# Side-chain replacements in a nanobody against Maribacter CopZ

The nanobody covered one face of a helix and the neighbouring strand of the copper chaperone CopZ from Maribacter, a largely polar surface with an exposed leucine. All structures and binding effects described here were predicted, not measured.

Target sequence: MKIKALTLLLFIAFISCNSSKKSISSSDKTIVATTNNTAIILIEGMACQEGCANKIQTNLLQIDGIEEATISYEKAKGEVVFNPNKVSSETILKTITNTKVKDYVYTIKNVEIKK

Starting nanobody: QVQLQESGGGLVQAGGSLTLSCAVSGLISTVKDVGWFRQAPGKEREFVAAIRSANSNTYYTDSVKGRFTISRDNAKNTVFLQMNSLKPEDTAVYYCAAALEALSRSQFRPDKFDYWGQGTQVTVSS

Co-folded model of the target and the binder:
């Protein structure tokens, strides 16, 4: 009985993180009305950040319906936030594979869509 | 190649309004993003707002959302920063900058912008 009560106090110490600071982040009161999807895309064939990844990113960010796009050479990955009513995931993938930089060939290894 | 010229800075009382202008000239078709940055004395240059040339999408740092509006005049190659409800902490030199690649939100940093204006002083008195 007393030993189990002491163990319960140790669990309380784990719960006493500074989570009270999270309530200060309530500045998100401006919620986006439209629902966007996120595509996580594994991309093969990029040779560097500046030549390959940045060009793919620039081409994506100019498409109507793309809210955000980050293409990382280091992670071999693209993360694209898009409005599925304006642009399809297929258009996103074709934009990646059709990007022209010298003789490089970009291929899609995997796609995960999160709603 | 690309030249940027700011205007419209000045002294204004807290709660007041001011409009900054950035005239963009040169190889303007190469510009993908135009941004406003500001630098207060003793502080680093910080992102304020950006507008994307291709689709006019706008981006703001949190401290100016709802008070500042970035816009563009399609015919005059001019980007505007409308600043309302000004506070003393908005006092800074404001810089216009241009990027030749479209940037993600996390990339709105000074080292990602290729061309810079001379800056215009904004002073907000209490």
């Amino acid at each position: 009985m007393k030993i189990k009560a002491l163990t319960l106090l140790l669990f309380i110490a784990f719960i006493s993180c500074n989570s009270s600071k999270k309530s200060i982040s309530s500045s998100d009161k401006t919620i986006v009305a439209t629902t966007n999807n996120t595509a996580i895309i594994l991309i093969e064939g990029m040779a560097c950040q500046e030549g390959c990844a940045n060009k793919i990113q620039t081409n994506l960010l100019q498409i109507d319906g793309i809210e955000e796009a980050t293409i990382s050479y280091e992670k071999a990955k693209g993360e694209v936030v898009f409005n599925p009513n304006k642009v399809s995931s297929e258009t996103i993938l074709k934009t990646i594979t059709n990007t022209k930089v010298k003789d490089y060939v970009y291929t899609i290894k995997n796609v995960e869509i999160k709603k | 190649q690309v030249q940027l010229q700011e205007s419209g800075g000045g002294l204004v009382q807290a709660g007041g309004s001011l409009t900054l202008s950035c005239a963009v000239s040169g190889l303007i078709s190469t510009v993908k993003d135009v941004g406003w940055f500001r630098q207060a004395p003793g502080k680093e240059r910080e992102f304020v707002a950006a507008i994307r040339s291709a689709n006019s999408n706008t981006y703001y740092t949190d401290s100016v959302k709802g008070r500042f509006t970035i816009s563009r005049d399609n015919a005059k190659n001019t980007v505007f920063l409308q600043m309302n409800s000004l506070k003393p902490e908005d006092t800074a030199v404001y810089y216009c900058a241009a990027a030749l690649e479209a940037l993600s939100r996390s990339q709105f940093r000074p080292d990602k912008f290729d061309y810079w204006g001379q800056g215009t002083q904004v002073t907000v008195s209490s």

Numbering is sequential along each chain and follows no antibody scheme. In the nanobody's CDR3, A102 lay against target T58 and L61, with backbone hydrogen bonds to Q57 and T58. Binder E101 and Q107 hydrogen-bonded to target N54 and Q57, respectively, while binder R105 formed a salt bridge with E67 and a backbone hydrogen bond to E68. From the other loops, K32 touched target T58 and Q62, R52 touched L61, and A54 touched Q62.

Each nanobody mutant was made from, and compared with, the best design so far, called the reference.

## A102->L/S104->F

With A102->L/S104->F, predicted affinity was much lower, and the binder could not be placed reliably. Both original side chains were small and close to target L61, so crowding was plausible, although neither replacement was isolated.

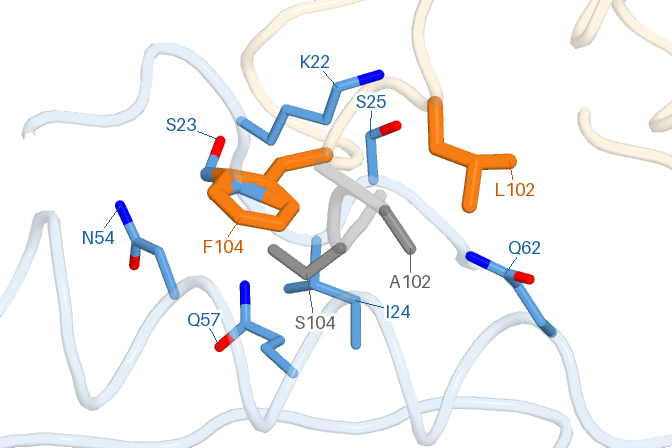
A102->L/S104->F is shown with old side chains in gray, new ones in orange and target residues, including N54, Q57 and Q62, in blue. Throughout, dashed lines are the polar contacts of just the one model drawn; the description keeps to bonds found in a majority of the models.

## E101->D/L103->I

E101->D/L103->I left predicted affinity about the same and was not kept. The shorter D101 rested on target N54 without the hydrogen bond, and I103, like leucine, only grazed Q57 and L61. In the shifted pose, binder S104 and S106 gained hydrogen bonds to the strand, perhaps offsetting those lost by R105 and Q107 and the loss of R52's contact with target L61.

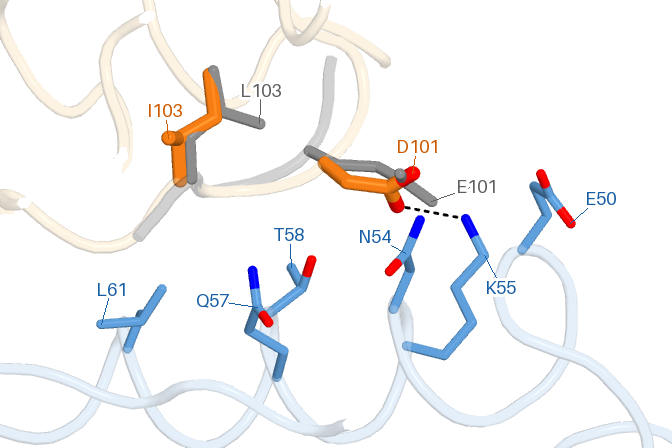
E101->D/L103->I is shown with target N54, Q57, T58 and L61.

## N55->L/S106->T

Predicted affinity was essentially unchanged by N55->L/S106->T, and the reference stood. L55 settled against target I63 and D64, T106 had no lasting contact, and binder R105 gained a salt bridge with E68. The added contacts brought no evident net benefit.

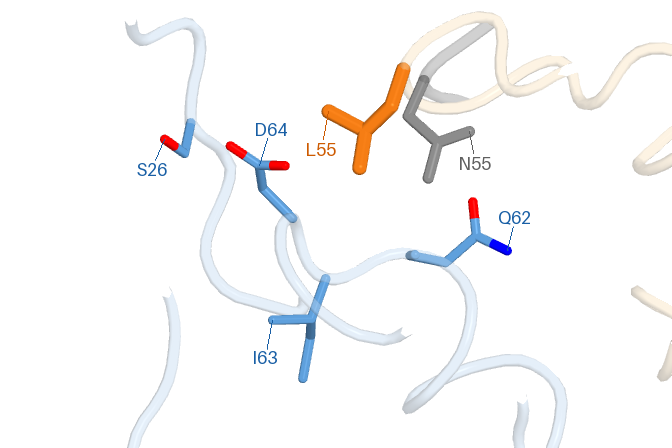
N55->L appears near target Q62, I63 and D64, with the old binder superposed on the new pose.

## R52->F/S104->P

The R52->F/S104->P mutant had far lower predicted affinity and no dependable binding mode. Phenylalanine removed a charged side chain that had touched target L61, while proline removed a hydroxyl and a backbone NH near the strand. Either could have been responsible.

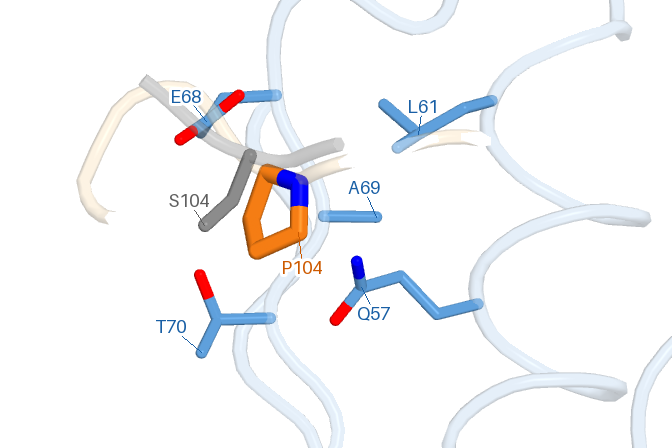
S104->P is overlaid on the reference pose beside target E68, A69 and T70.

## R52->S/Y59->G

R52->S/Y59->G sharply lowered predicted affinity, leaving the complex ill-defined. Two large CDR2 side chains were lost, one touching target L61 and the other only brushing E67. Loss of support for the binder's loops was a possible cause.

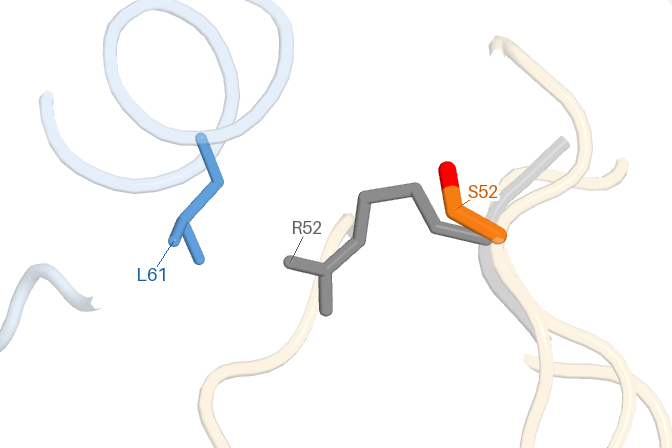
R52->S is overlaid on the reference pose beside target L61.

## R52->N

R52->N alone gave much lower predicted affinity, and no convincing pose emerged. Every mutant lacking R52 had thus fared badly. Its contact with target L61 was an incomplete explanation, since E101->D/L103->I had lost that contact at no net cost. The arginine may have contributed through its charge or by shaping the loops.

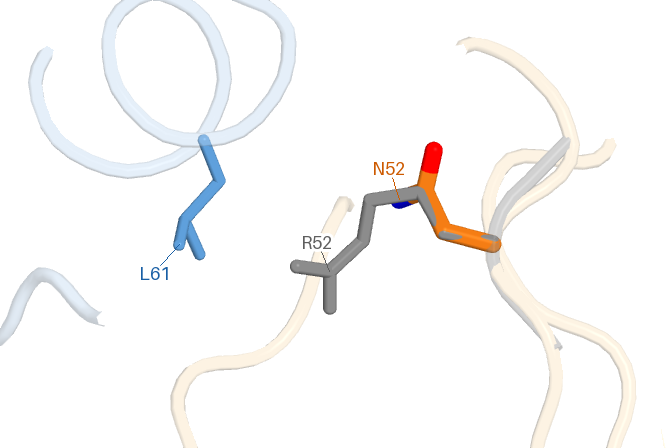
R52->N is superposed on the reference pose next to target L61.

## S53->T/E101->M

Predicted affinity was higher for S53->T/E101->M, which became the reference. Methionine traded the hydrogen bond to target N54 for packing against N54 and Q57, whereas position 53 stayed out of steady contact. Binder S104 gained hydrogen bonds to target E68 and the A69 backbone, and R52 ceased packing against L61. An uncharged side chain may have suited the helix face better, but the two replacements were not separated.

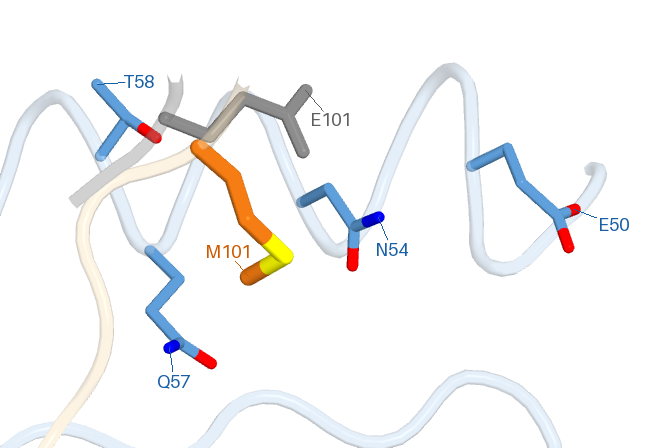
E101->M is shown with target E50, N54, Q57 and T58.

## L103->T

After L103->T, predicted affinity was far lower and the binder's placement was uncertain. Leucine had only skimmed target Q57 and L61, so direct contacts did not explain the loss. Since isoleucine had been tolerated in a double mutant, CDR3 may need a sizeable hydrophobic residue here to hold its shape.

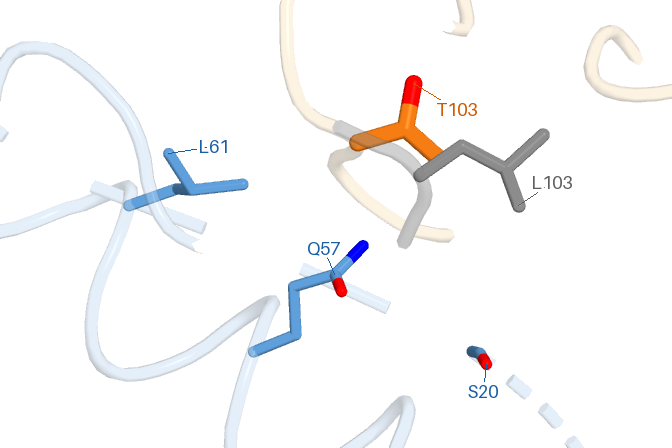
L103->T is shown with target S20, Q57 and L61.

## T30->S

T30->S made no appreciable difference to predicted affinity and was not retained. Neither side chain at this CDR1 position engaged the target consistently.

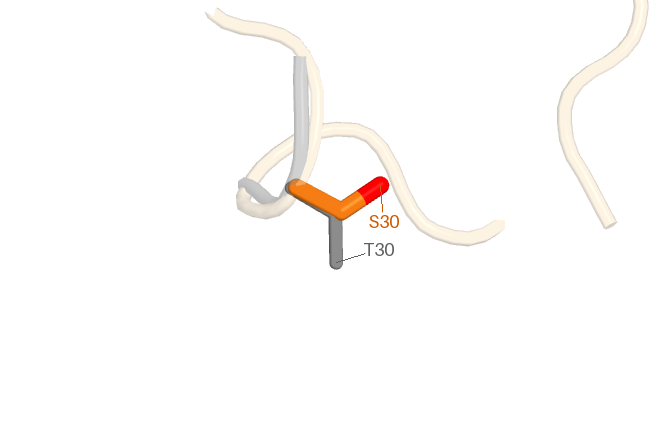
T30->S is shown with the old binder superposed on the new pose and no target residue nearby.

## S106->L

S106->L lowered predicted affinity and was discarded. Both residues made only marginal contact with target E68, leaving the cause unclear. Leucine may have been a poor match for a position beside a carboxylate.

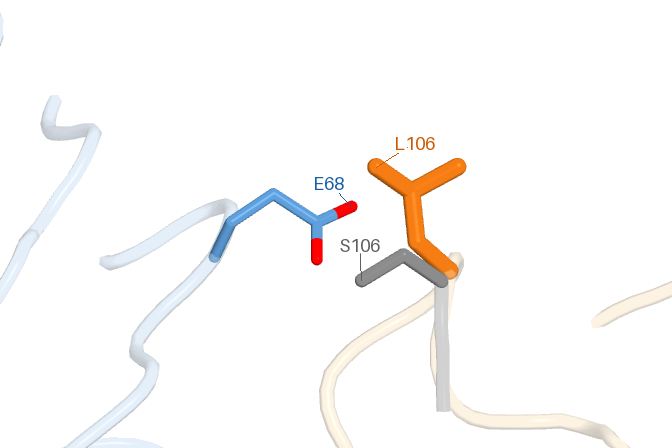
S106->L is shown beside target E68.

## M101->Y

The M101->Y mutant had higher predicted affinity and was carried forward. Tyrosine lay against the same target residues as methionine, N54 and Q57. Its flat ring may have covered their amide side chains more effectively, although no new contact accounted for the gain.

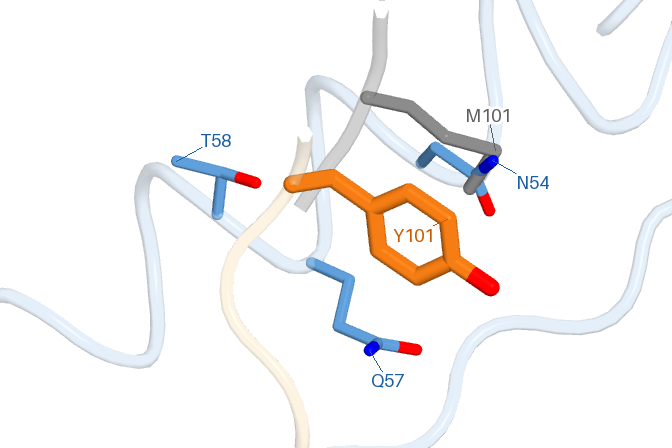
M101->Y is shown with target N54, Q57 and T58.

## S56->N

With S56->N, predicted affinity stayed level and the reference was unchanged. This CDR2 position had no persistent target contact before or after.

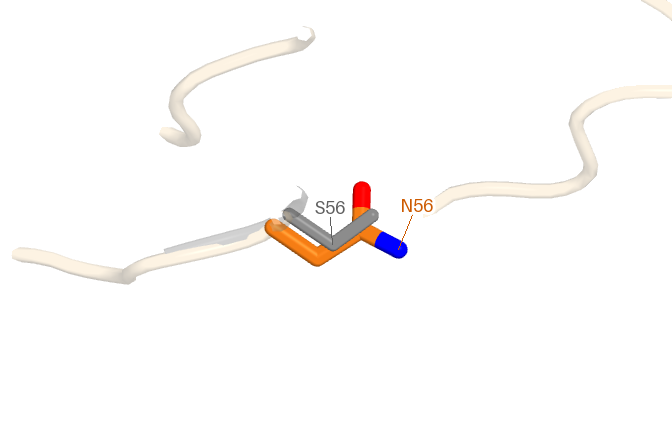
S56->N is shown with no target residue close enough to draw.

## S106->R

S106->R gave similar predicted affinity and was not adopted. Despite its opposite charge, arginine remained as peripheral to target E68 as serine had been. The pose moved: binder S104 exchanged its hydrogen bonds to E68 and A69 for one to T70, and Y101 lost its packing against Q57.

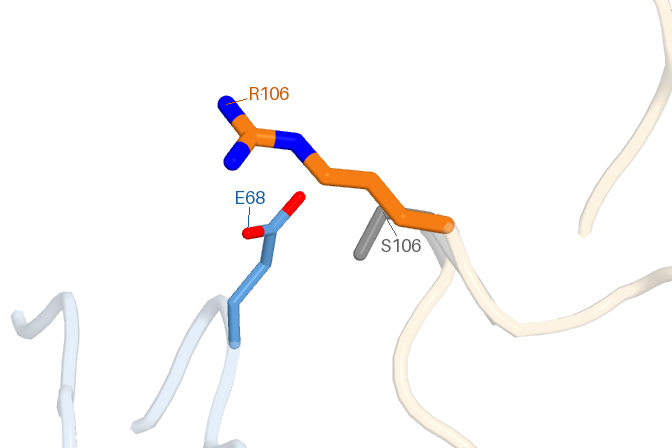
S106->R is shown beside target E68.

## S104->N

S104->N resulted in higher predicted affinity and became the reference. Asparagine kept serine's packing against target E68 and its hydrogen bond to the A69 backbone, but bonded to T70 in place of E68. As the pose shifted, binder Y101 left Q57, reached K55 and hydrogen-bonded to the E50 backbone. The short amide appeared to suit the polar strand, though the repositioned tyrosine may also have contributed.

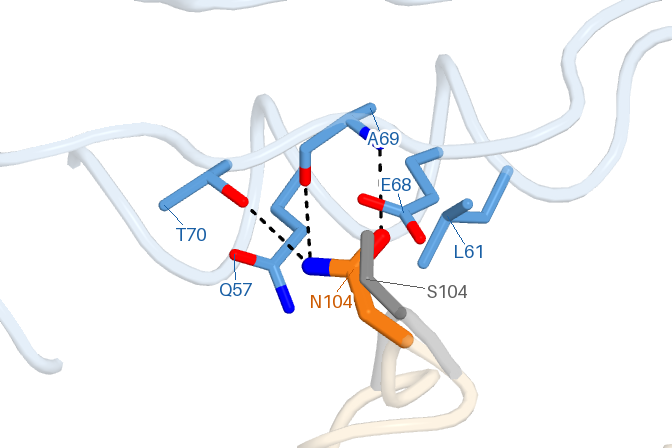
S104->N is shown with target Q57, L61, E68, A69 and T70.

## A102->G

Predicted affinity was lower with A102->G, so alanine stayed. Glycine preserved the backbone hydrogen bonds to target Q57 and T58 but lost the packing against T58 and L61. In the altered pose, binder R52 regained L61 while Y101 lost K55. The alanine methyl probably filled a small nonpolar space on the helix.

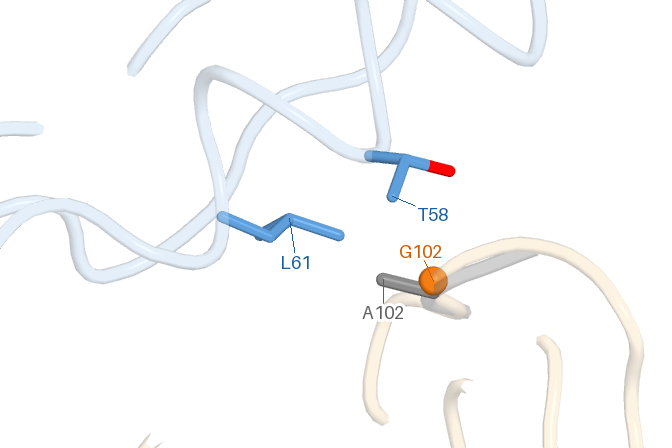
A102->G appears beside target T58 and L61, with the old binder superposed on the new pose.

## N104->R

N104->R led to much lower predicted affinity and was rejected. Asparagine had engaged target E68, A69 and T70, whereas the mutant had no well-defined pose. Arginine was probably too long for this site, despite the nearby negative charge.

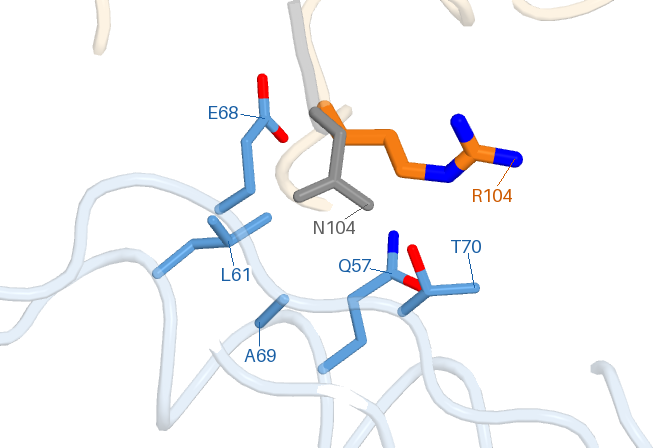
N104->R is shown with target Q57, L61, E68, A69 and T70.

## S53->T/E101->Y/S104->N

The best design overall carried S53->T/E101->Y/S104->N. Its predicted affinity was much higher than that of the starting nanobody, and its interface was modelled with confidence.

Final nanobody: QVQLQESGGGLVQAGGSLTLSCAVSGLISTVKDVGWFRQAPGKEREFVAAIRTANSNTYYTDSVKGRFTISRDNAKNTVFLQMNSLKPEDTAVYYCAAALYALNRSQFRPDKFDYWGQGTQVTVSS

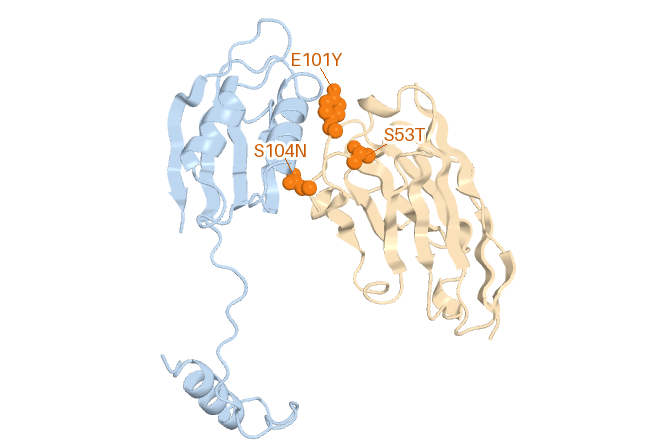
The final complex is shown with the target in pale blue, the binder in pale orange and side chains that differ from the start as orange spheres.

The predictions favored a CDR3 that spanned the target's helix and strand. At binder position 101, tyrosine did best, lying on target N54 and K55 and bonding to the E50 backbone. At 102, alanine combined backbone hydrogen bonds with a methyl against target T58 and L61. At 104, a compact polar residue, preferably asparagine, engaged target E68 to T70. Binder Q107, K32 and A54 completed the interface at target Q57, T58 and Q62, respectively.

The predictions also favored keeping binder R52 and a hydrophobic residue at 103, despite their sparse contacts. They disfavored glycine at 102, threonine at 103, arginine at 104 and leucine at 106. Leucine at 102 and phenylalanine or proline at 104 also appeared best avoided, though that evidence came only from double mutants.